Student: The target is an XRE family transcriptional regulator from Lachnospiraceae: MNNELIAKRLKELRKSFEYTQEFVASYLNIGRQAYSHYETGRNAPTTDTLYKLASLYHIPVNDLLKLLSPHPQETYTTPESNNIASNMLSDFLDYLGNPDNEKKLKMLNRKEKELLFCFEKISTKDQDDILEFIKIKARKK

The starting nanobody, numbered sequentially, is: EVQLVESGGGLVQAGESLRLSCAASGSIATALILGWYRQPPGKQREGVAAILSDGTLLYAESVKGRFAISKANAKNTVYLQMNSLRPEDTAVYYCKVWKDGGAYWGQGTQVTVSS

In silico complex, binder last:
């Protein structure tokens, strides 16, 4: 099991409250080194420990529980990946959900769908420029 | 037809967290897109986060690093975890589901973030 996500989150929370590891360990009634292992990812906190930490930081315990064993249908990802400008996100979702686009999008992956969406929004002149750039990249192996 | 009911909104202070839930009357496992939108006071409704049918997660730039979308197919529920809330996150939050050639909106839940 990869404890990296929960370890990083616990460290961020502690630092945001300006707590020492000693203080949090005392709150949990454990030694400082035992607590330190939660922040390095060496050990996973128990469910009981996560309830106490959620209470200490005033957050829902599910925010911590999902980081221990993320389910594929309940995935958590960093916002830095797949980020889109607010105005484009709404337009992109409308594009993807439009039944008129179903046939042309049917077998495309996400990158291809995004490429088509963006390509269709730019001028014919810019489309020609983009095509020339893509051709140059395709010739370079 | 799919009916959607949002819950979990409320009044919170800046820096706090909220978790929104959107309960669907039908299966969300076959949905084309699951999304959260918000409408700030006096502004147009805007996209916040989405789950695509291939599992891809999309986020608006304004919520990056702070919000997380998820779902539980067994519960037919979509979630939005909102951390490090700011006053500018104040809005009515709506879920939207694209399914079976249609698109369905919830009634919305108010989130108010005070400084």
């Amino acid at each position: 099991m990869n404890n990296e996500l929960i370890a990083k989150r616990l460290k961020e929370l502690r630092k945001s409250f300006e707590y020492t590891q000693e203080f949090v360990a005392s709150y949990l009634n454990i030694g400082r080194q035992a607590y330190s292992h939660y922040e390095t990812g060496r050990n996973a906190p128990t469910t009981d420990t996560l309830y106490k930490l959620a209470s200490l930081y005033h957050i829902p315990v599910n925010d911590l529980l999902k980081l221990l064993s993320p389910h594929p249908q309940e995935t958590y990802t960093t916002p830095e990946s797949n980020n889109i400008a607010s105005n484009m996100l709404s337009d992109f979702l409308d594009y993807l959900g439009n039944p008129d686009n179903e046939k042309k999008l049917k077998m495309l992956n996400r990158k291809e769908k995004e490429l088509l969406f963006c390509f269709e929004k730019i001028s014919t002149k810019d489309q020609d420029d983009i095509l020339e750039f893509i051709k140059i990249k395709a010739r370079k192996k | 037809e799919v009916q959607l009911v949002e819950s979990g909104g409320g009044l919170v202070q800046a820096g706090e967290s909220l978790r929104l839930s959107c309960a669907a009357s039908g299966s969300i496992a076959t949905a084309l897109i699951l999304g959260w939108y918000r409408q700030p006071p006096g502004k147009q409704r805007e996209g916040v986060a989405a789950i695509l049918s291939d599992g891809t997660l999309l986020y608006a730039e304004s919520v990056k690093g702070r919000f997380a979308i998820s779902k539980a197919n067994a519960k037919n529920t979509v979630y939005l975890q909102m951390n490090s809330l700011r006053p500018e996150d104040t809005a009515v939050y709506y879920c939207k589901v694209w399914k079976d050639g249609g698109a369905y909106w919830g009634q919305g839940t108010q989130v108010t973030v005070s400084s």

Tutor: All structures and binding outcomes here are computed predictions, not measurements.

Student: Does binding get worse or better with lysine in place of the binder's Leu32 and tryptophan in place of Thr56?

Tutor: Better, the predictions say, so this becomes the working design. Lys32 rests against target Gly97, which leucine only grazed. Trp56 keeps threonine's contact with target Arg110 and adds Phe92, plausibly because its broad ring spans both. The pose also shifts, and neither substitution can take sole credit.

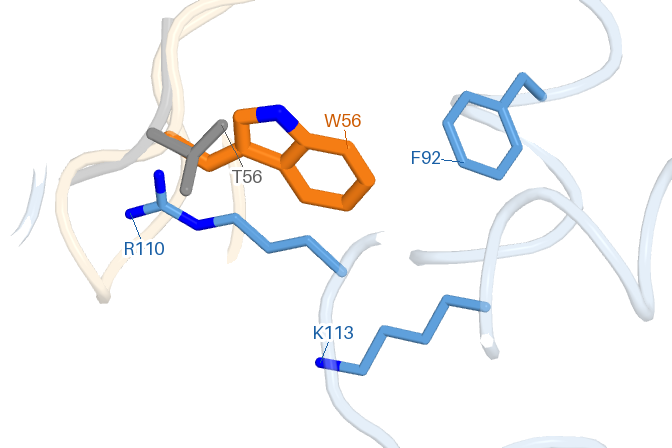
Tryptophan (orange) in place of Thr56 (gray), with target Phe92, Arg110 and Lys113 (blue). Each close-up shows one of several predicted models, with close polar atoms joined by dashes; the discussion ignores those that don't recur across predictions.

Student: Give a verdict on threonine in place of Trp56 and serine in place of Ala103: tighter, looser or the same?

Tutor: Looser, as modelled, so neither is kept. Threonine loses target Phe92 and hardly reaches Arg110. Binder position 103 makes no lasting contact either way, so the missing ring is the likelier cause.

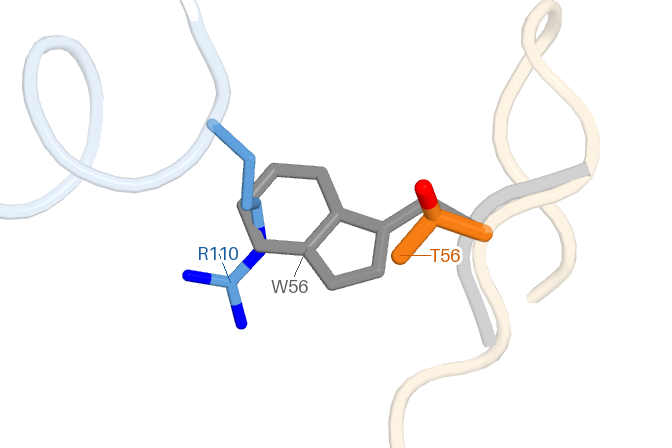
Threonine in place of Trp56, with target Arg110.

Student: Which binds more tightly, the working design or a variant with tyrosine in place of Leu57 and tryptophan in place of Leu58?

Tutor: The working design is predicted to. Trp58 reaches more target residues, including Asn82 through Ile84, but the binder shifts. Its Asp54 loses a salt bridge to target Arg110, and its Trp56 leaves target Phe92. The new contacts apparently cannot repay those losses.

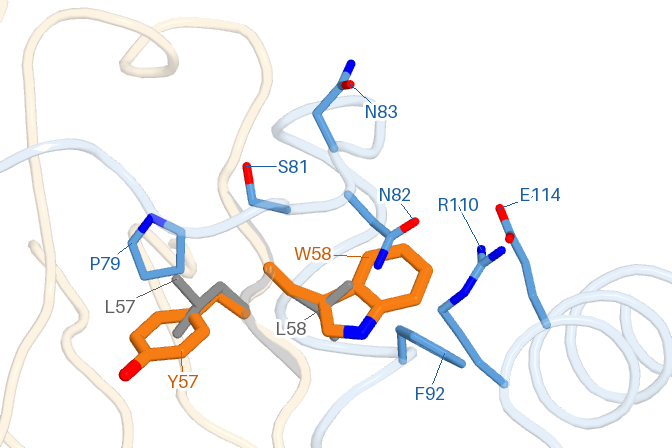
Tyrosine in place of Leu57 and tryptophan in place of Leu58, with target Asn82, Phe92 and Arg110.

Student: Could glutamine in place of Lys32 and valine in place of Leu58 give a tighter hold?

Tutor: No, the predicted hold is looser. Gln32 only brushes target Gly97, while the shorter Val58 keeps target Leu89 but loses Phe92. Either loss could matter.

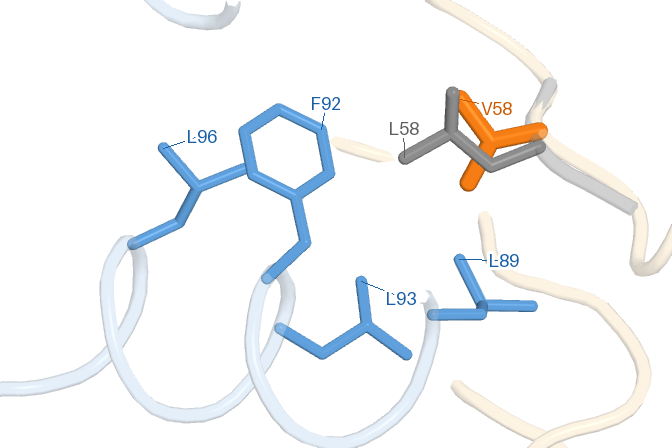
Valine in place of Leu58, with target Leu89 and Phe92.

Student: Is binding worse or better with tyrosine in place of Leu58 and alanine in place of Trp98?

Tutor: Far worse, by prediction, with no reliable pose to interpret. Previously, Leu58 lay against target Leu89 and Phe92, and Trp98 against target Leu93 and Gly97. Disturbing both may undo the grip on this largely hydrophobic helix.

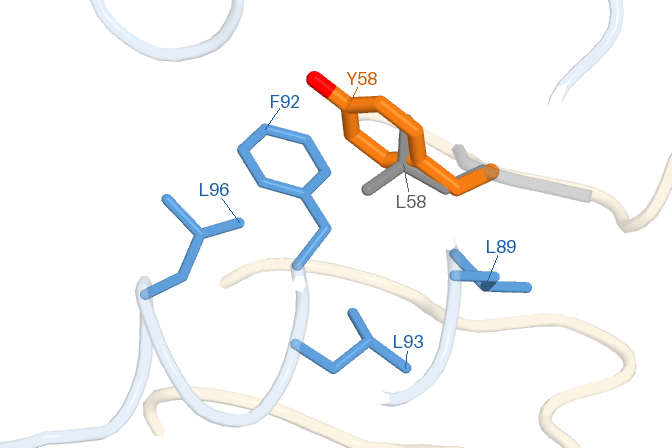
Tyrosine in place of Leu58, overlaid on the earlier pose, with target Leu89 and Phe92.

Student: What is the verdict on tyrosine in place of Ile51: tighter, looser or the same?

Tutor: About the same, as computed, so isoleucine stays. Although the pose shifts, neither side chain holds a steady contact with the target.

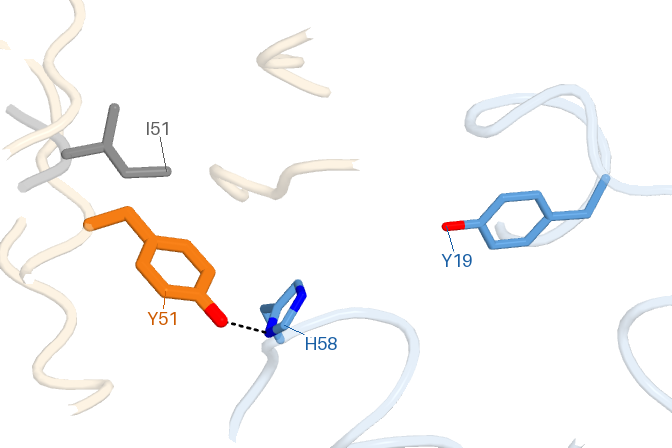
Tyrosine in place of Ile51, with target Tyr19 and His58.

Student: Compare tryptophan in place of Tyr59 with the working design: which binds more tightly?

Tutor: The variant is predicted to, and it becomes the working design. Tyrosine only skimmed target Leu89. In a shifted pose, Trp59 lies against the target loop at Thr78, Pro79, Asn82 and Asn83, and hydrogen-bonds to the backbone of Ser81 there. Its larger ring and NH donor seem to suit that loop. Binder Ile51 and Leu57 also now meet target Tyr76.

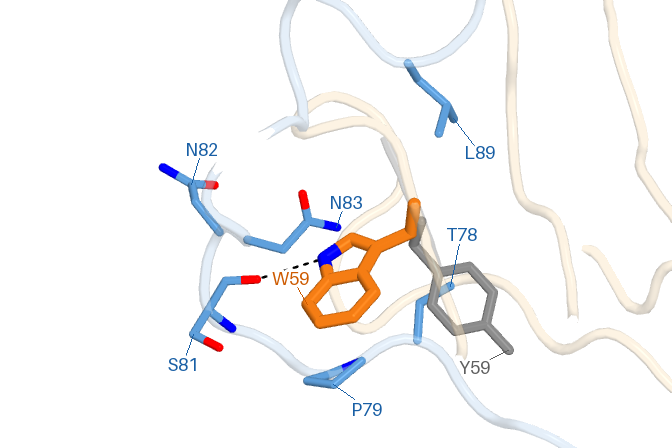
Tryptophan in place of Tyr59, with target Thr78, Pro79, Ser81, Asn82 and Asn83.

Student: Could phenylalanine in place of Leu57 and isoleucine in place of Leu58 tighten the hold?

Tutor: No, a looser hold is expected. Ile58 keeps target Phe92 and adds Leu89, but the pose moves, and binder positions 51 and 57 both lose target Tyr76. Both substitutions remain hydrophobic, suggesting that shape matters too.

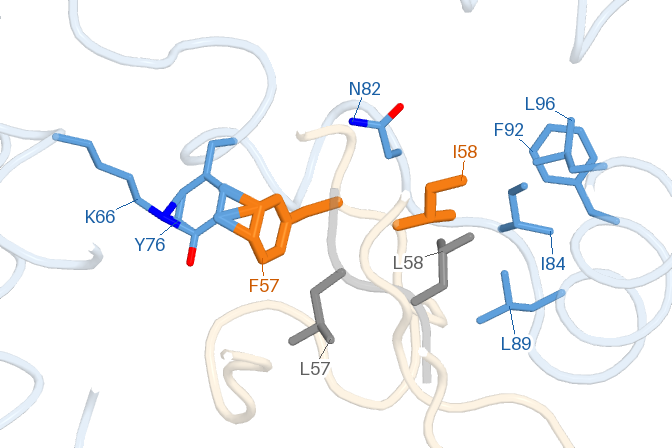
Phenylalanine in place of Leu57 and isoleucine in place of Leu58, with target Tyr76, Leu89 and Phe92.

Student: Does phenylalanine in place of Asp54 make binding worse or better?

Tutor: Worse, in the predictions. Phe54 reaches target Leu13 and Ile59, and its backbone hydrogen-bonds to target Arg110. An uncharged ring cannot keep aspartate's salt bridge to that arginine, though, which probably outweighs the added packing.

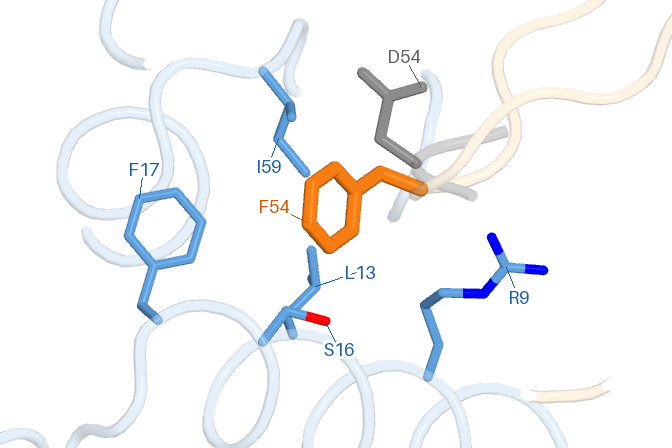
Phenylalanine in place of Asp54, with target Leu13 and Ile59.

Student: Tighter, looser or the same with tyrosine in place of Trp59 and glutamate in place of Trp98?

Tutor: Far looser, as modelled. Tyr59 gives up the target loop, while Glu98 loses target Leu93 and scarcely meets Gly97. A charged group probably suits that nonpolar patch poorly, but the two effects cannot be separated.

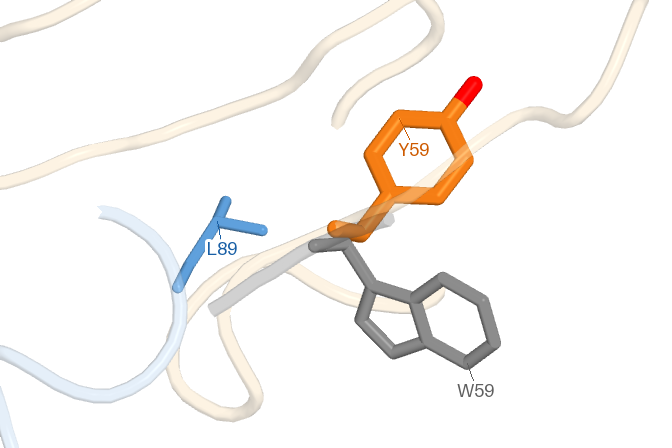
Tyrosine in place of Trp59, with target Leu89.

Student: Which holds more tightly, the working design or a variant with valine in place of Ile51 and glutamine in place of Leu57?

Tutor: The working design, by prediction. Both original side chains press against target Tyr76, whereas Val51 loses contact and the polar Gln57 only grazes it. Less hydrophobic cover for that ring may explain the drop.

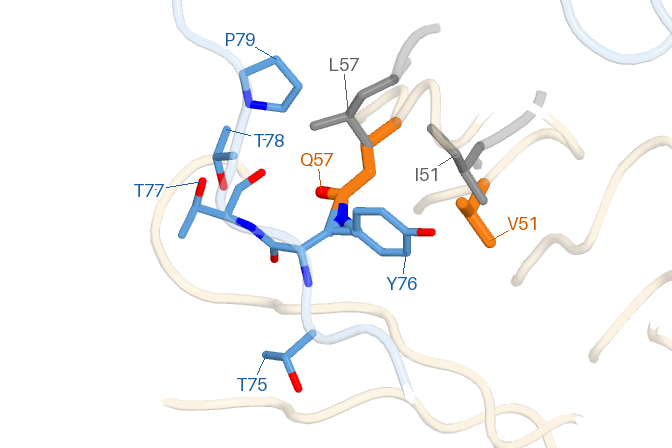
Valine in place of Ile51 and glutamine in place of Leu57, with target Thr75 and Tyr76.

Student: Could glycine in place of Asp54 and histidine in place of Trp56 strengthen the hold?

Tutor: No, the computed hold is much looser. Glycine removes the salt bridge to target Arg110. The smaller His56 still touches that arginine but loses target Phe92, Leu96 and Lys113, so two neighboring supports appear to weaken together.

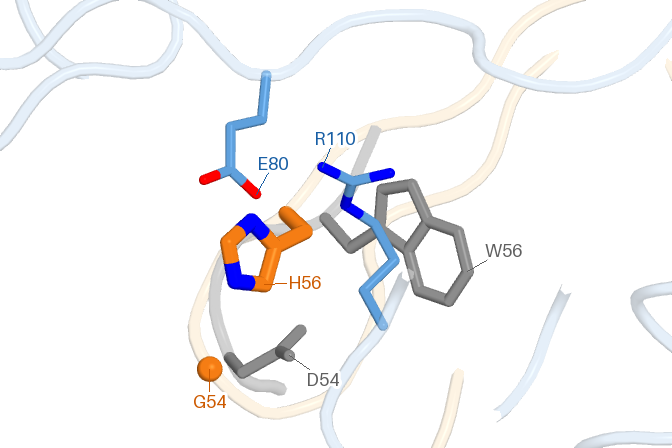
Glycine in place of Asp54 and histidine in place of Trp56, with target Glu80 and Arg110.

Student: Is binding worse or better with glutamate in place of Asp54 and glycine in place of Leu57?

Tutor: It is predicted to be worse. Glu54 keeps the charge yet loses the salt bridge to target Arg110, perhaps because it is too long. Gly57 has no side chain to lay against target Tyr76.

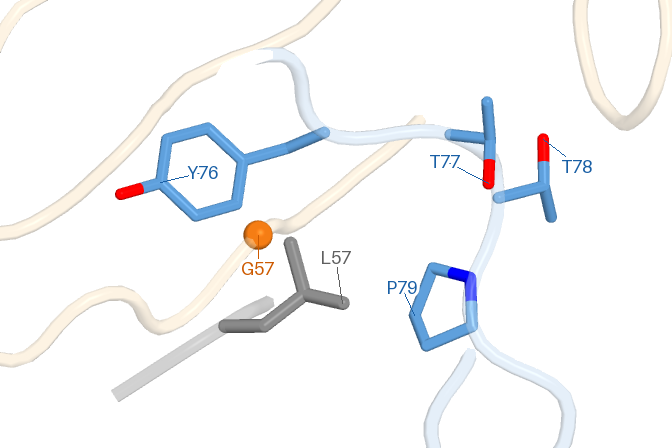
Glycine in place of Leu57, with target Tyr76 and Pro79.

Student: Give a verdict on phenylalanine in place of Leu52 and serine in place of Asp54.

Tutor: Predicted binding is about the same, so neither is adopted. Ser54 loses the salt bridge, while Phe52 settles onto target Leu93 and Leu96, which leucine only brushed. That packing, with new hydrogen bonds to target Ile84 and Ser86, may offset the loss.

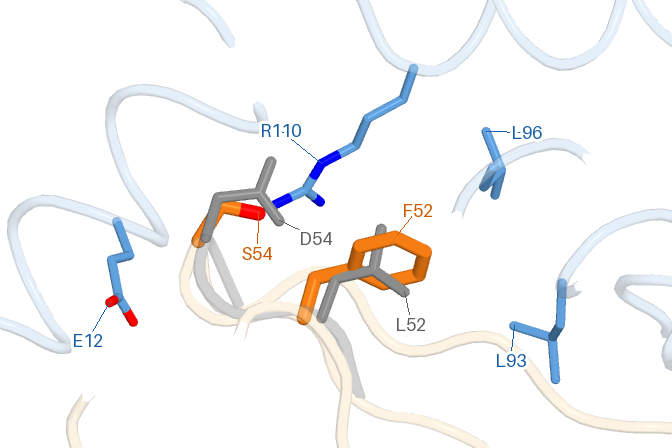
Phenylalanine in place of Leu52 and serine in place of Asp54, with target Leu93, Leu96 and Arg110.

Student: Compare asparagine in place of Gly101 with the working design: which binds more tightly?

Tutor: The working design, as computed. Glycine just grazes target Pro99, and asparagine finds no steady partner. Contacts fade elsewhere, including binder Lys32's hydrogen bond to target Leu96, but the local contacts do not explain why.

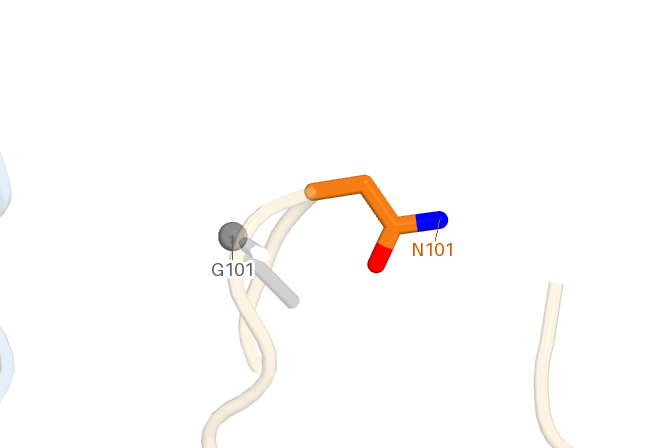
Asparagine in place of Gly101, with no target residue close enough to show.

Student: Could valine in place of Ile33 and arginine in place of Lys96 give a tighter hold?

Tutor: No, the modelled hold is looser. Arg96 preserves the salt bridge to target Asp94, but the shorter Val33 no longer rests on target Leu96. That lost packing is a plausible cause, though arginine may contribute.

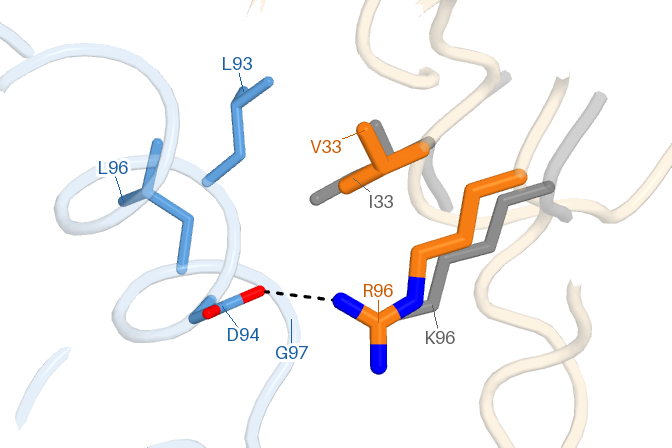
Valine in place of Ile33 and arginine in place of Lys96, with target Asp94 and Leu96.

Student: Does binding get worse or better with valine in place of Ile51 and tryptophan in place of Ser53?

Tutor: Better, by prediction, and both enter the working design. Val51 keeps target Tyr76 this time, and Trp53, like serine, only skims target Lys8 and Glu12. Binder Leu52 gains packing against target Leu96, while a hydrogen bond to target Ser90 disappears. These contacts leave the gain largely unexplained.

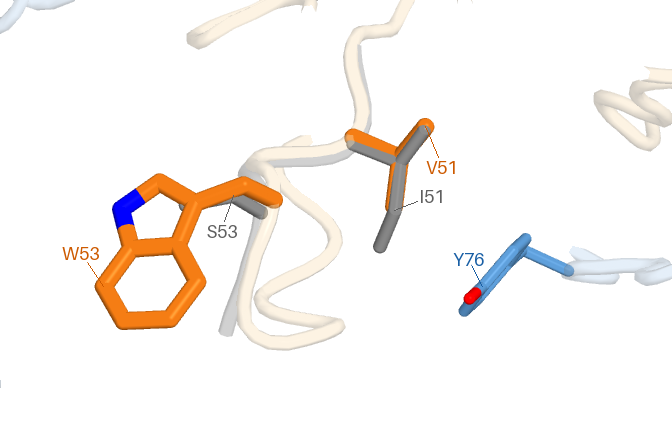
Valine in place of Ile51 and tryptophan in place of Ser53, with target Tyr76.

Student: Tighter, looser or the same with threonine in place of Trp56 and tyrosine in place of Trp59?

Tutor: Far looser, the predictions say. Thr56 retains only target Arg110, and Tyr59 lets go of the target loop. The binder shifts and also loses its packing against target Tyr76, consistent with the two tryptophans anchoring the pose.

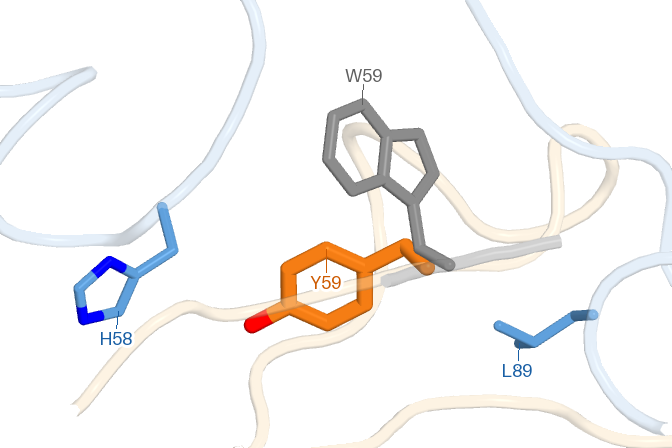
Tyrosine in place of Trp59, with target His58 and Leu89.

Student: Which design is best overall?

Tutor: The one carrying Lys32, Val51, Trp53, Trp56 and Trp59: EVQLVESGGGLVQAGESLRLSCAASGSIATAKILGWYRQPPGKQREGVAAVLWDGWLLWAESVKGRFAISKANAKNTVYLQMNSLRPEDTAVYYCKVWKDGGAYWGQGTQVTVSS

It is predicted to bind far better than the starting nanobody, with moderate confidence in the modelled interface.

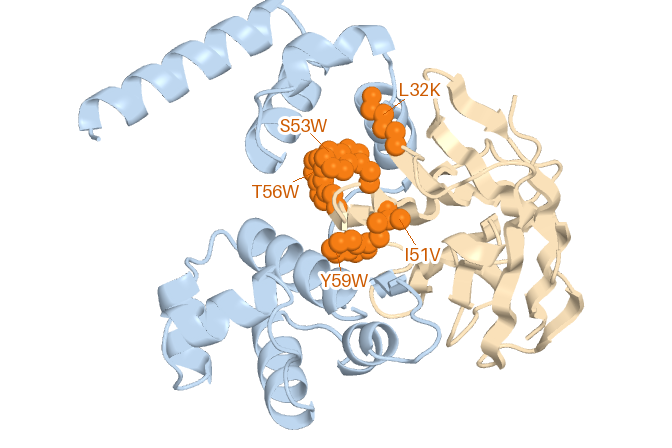
The final complex, with the target pale blue, the binder pale orange and the substituted side chains as orange spheres.

Student: What does this target want from a binder?

Tutor: The predictions favor hydrophobic cover for the target helix from Phe92 to Gly97, supplied by binder Ile33, Tyr37, Leu52, Trp56, Leu58 and Trp98. They favor tryptophan at binder position 59 against the target loop, and aliphatic side chains at binder positions 51 and 57 against target Tyr76. Nearby, the binder framework pairs backbone to backbone with target Glu74, Tyr76 and Thr78. Binder Lys32, Asp54 and Lys96 add complementary charges for target Glu102, Arg110 and Asp94, respectively.

They disfavor smaller residues at binder positions 56, 59 and 98, replacing the leucines at 57 and 58, and losing Asp54's salt bridge without compensation, although much of that evidence comes from paired substitutions. Extra bulk appears most useful where it adds contacts without displacing those already there.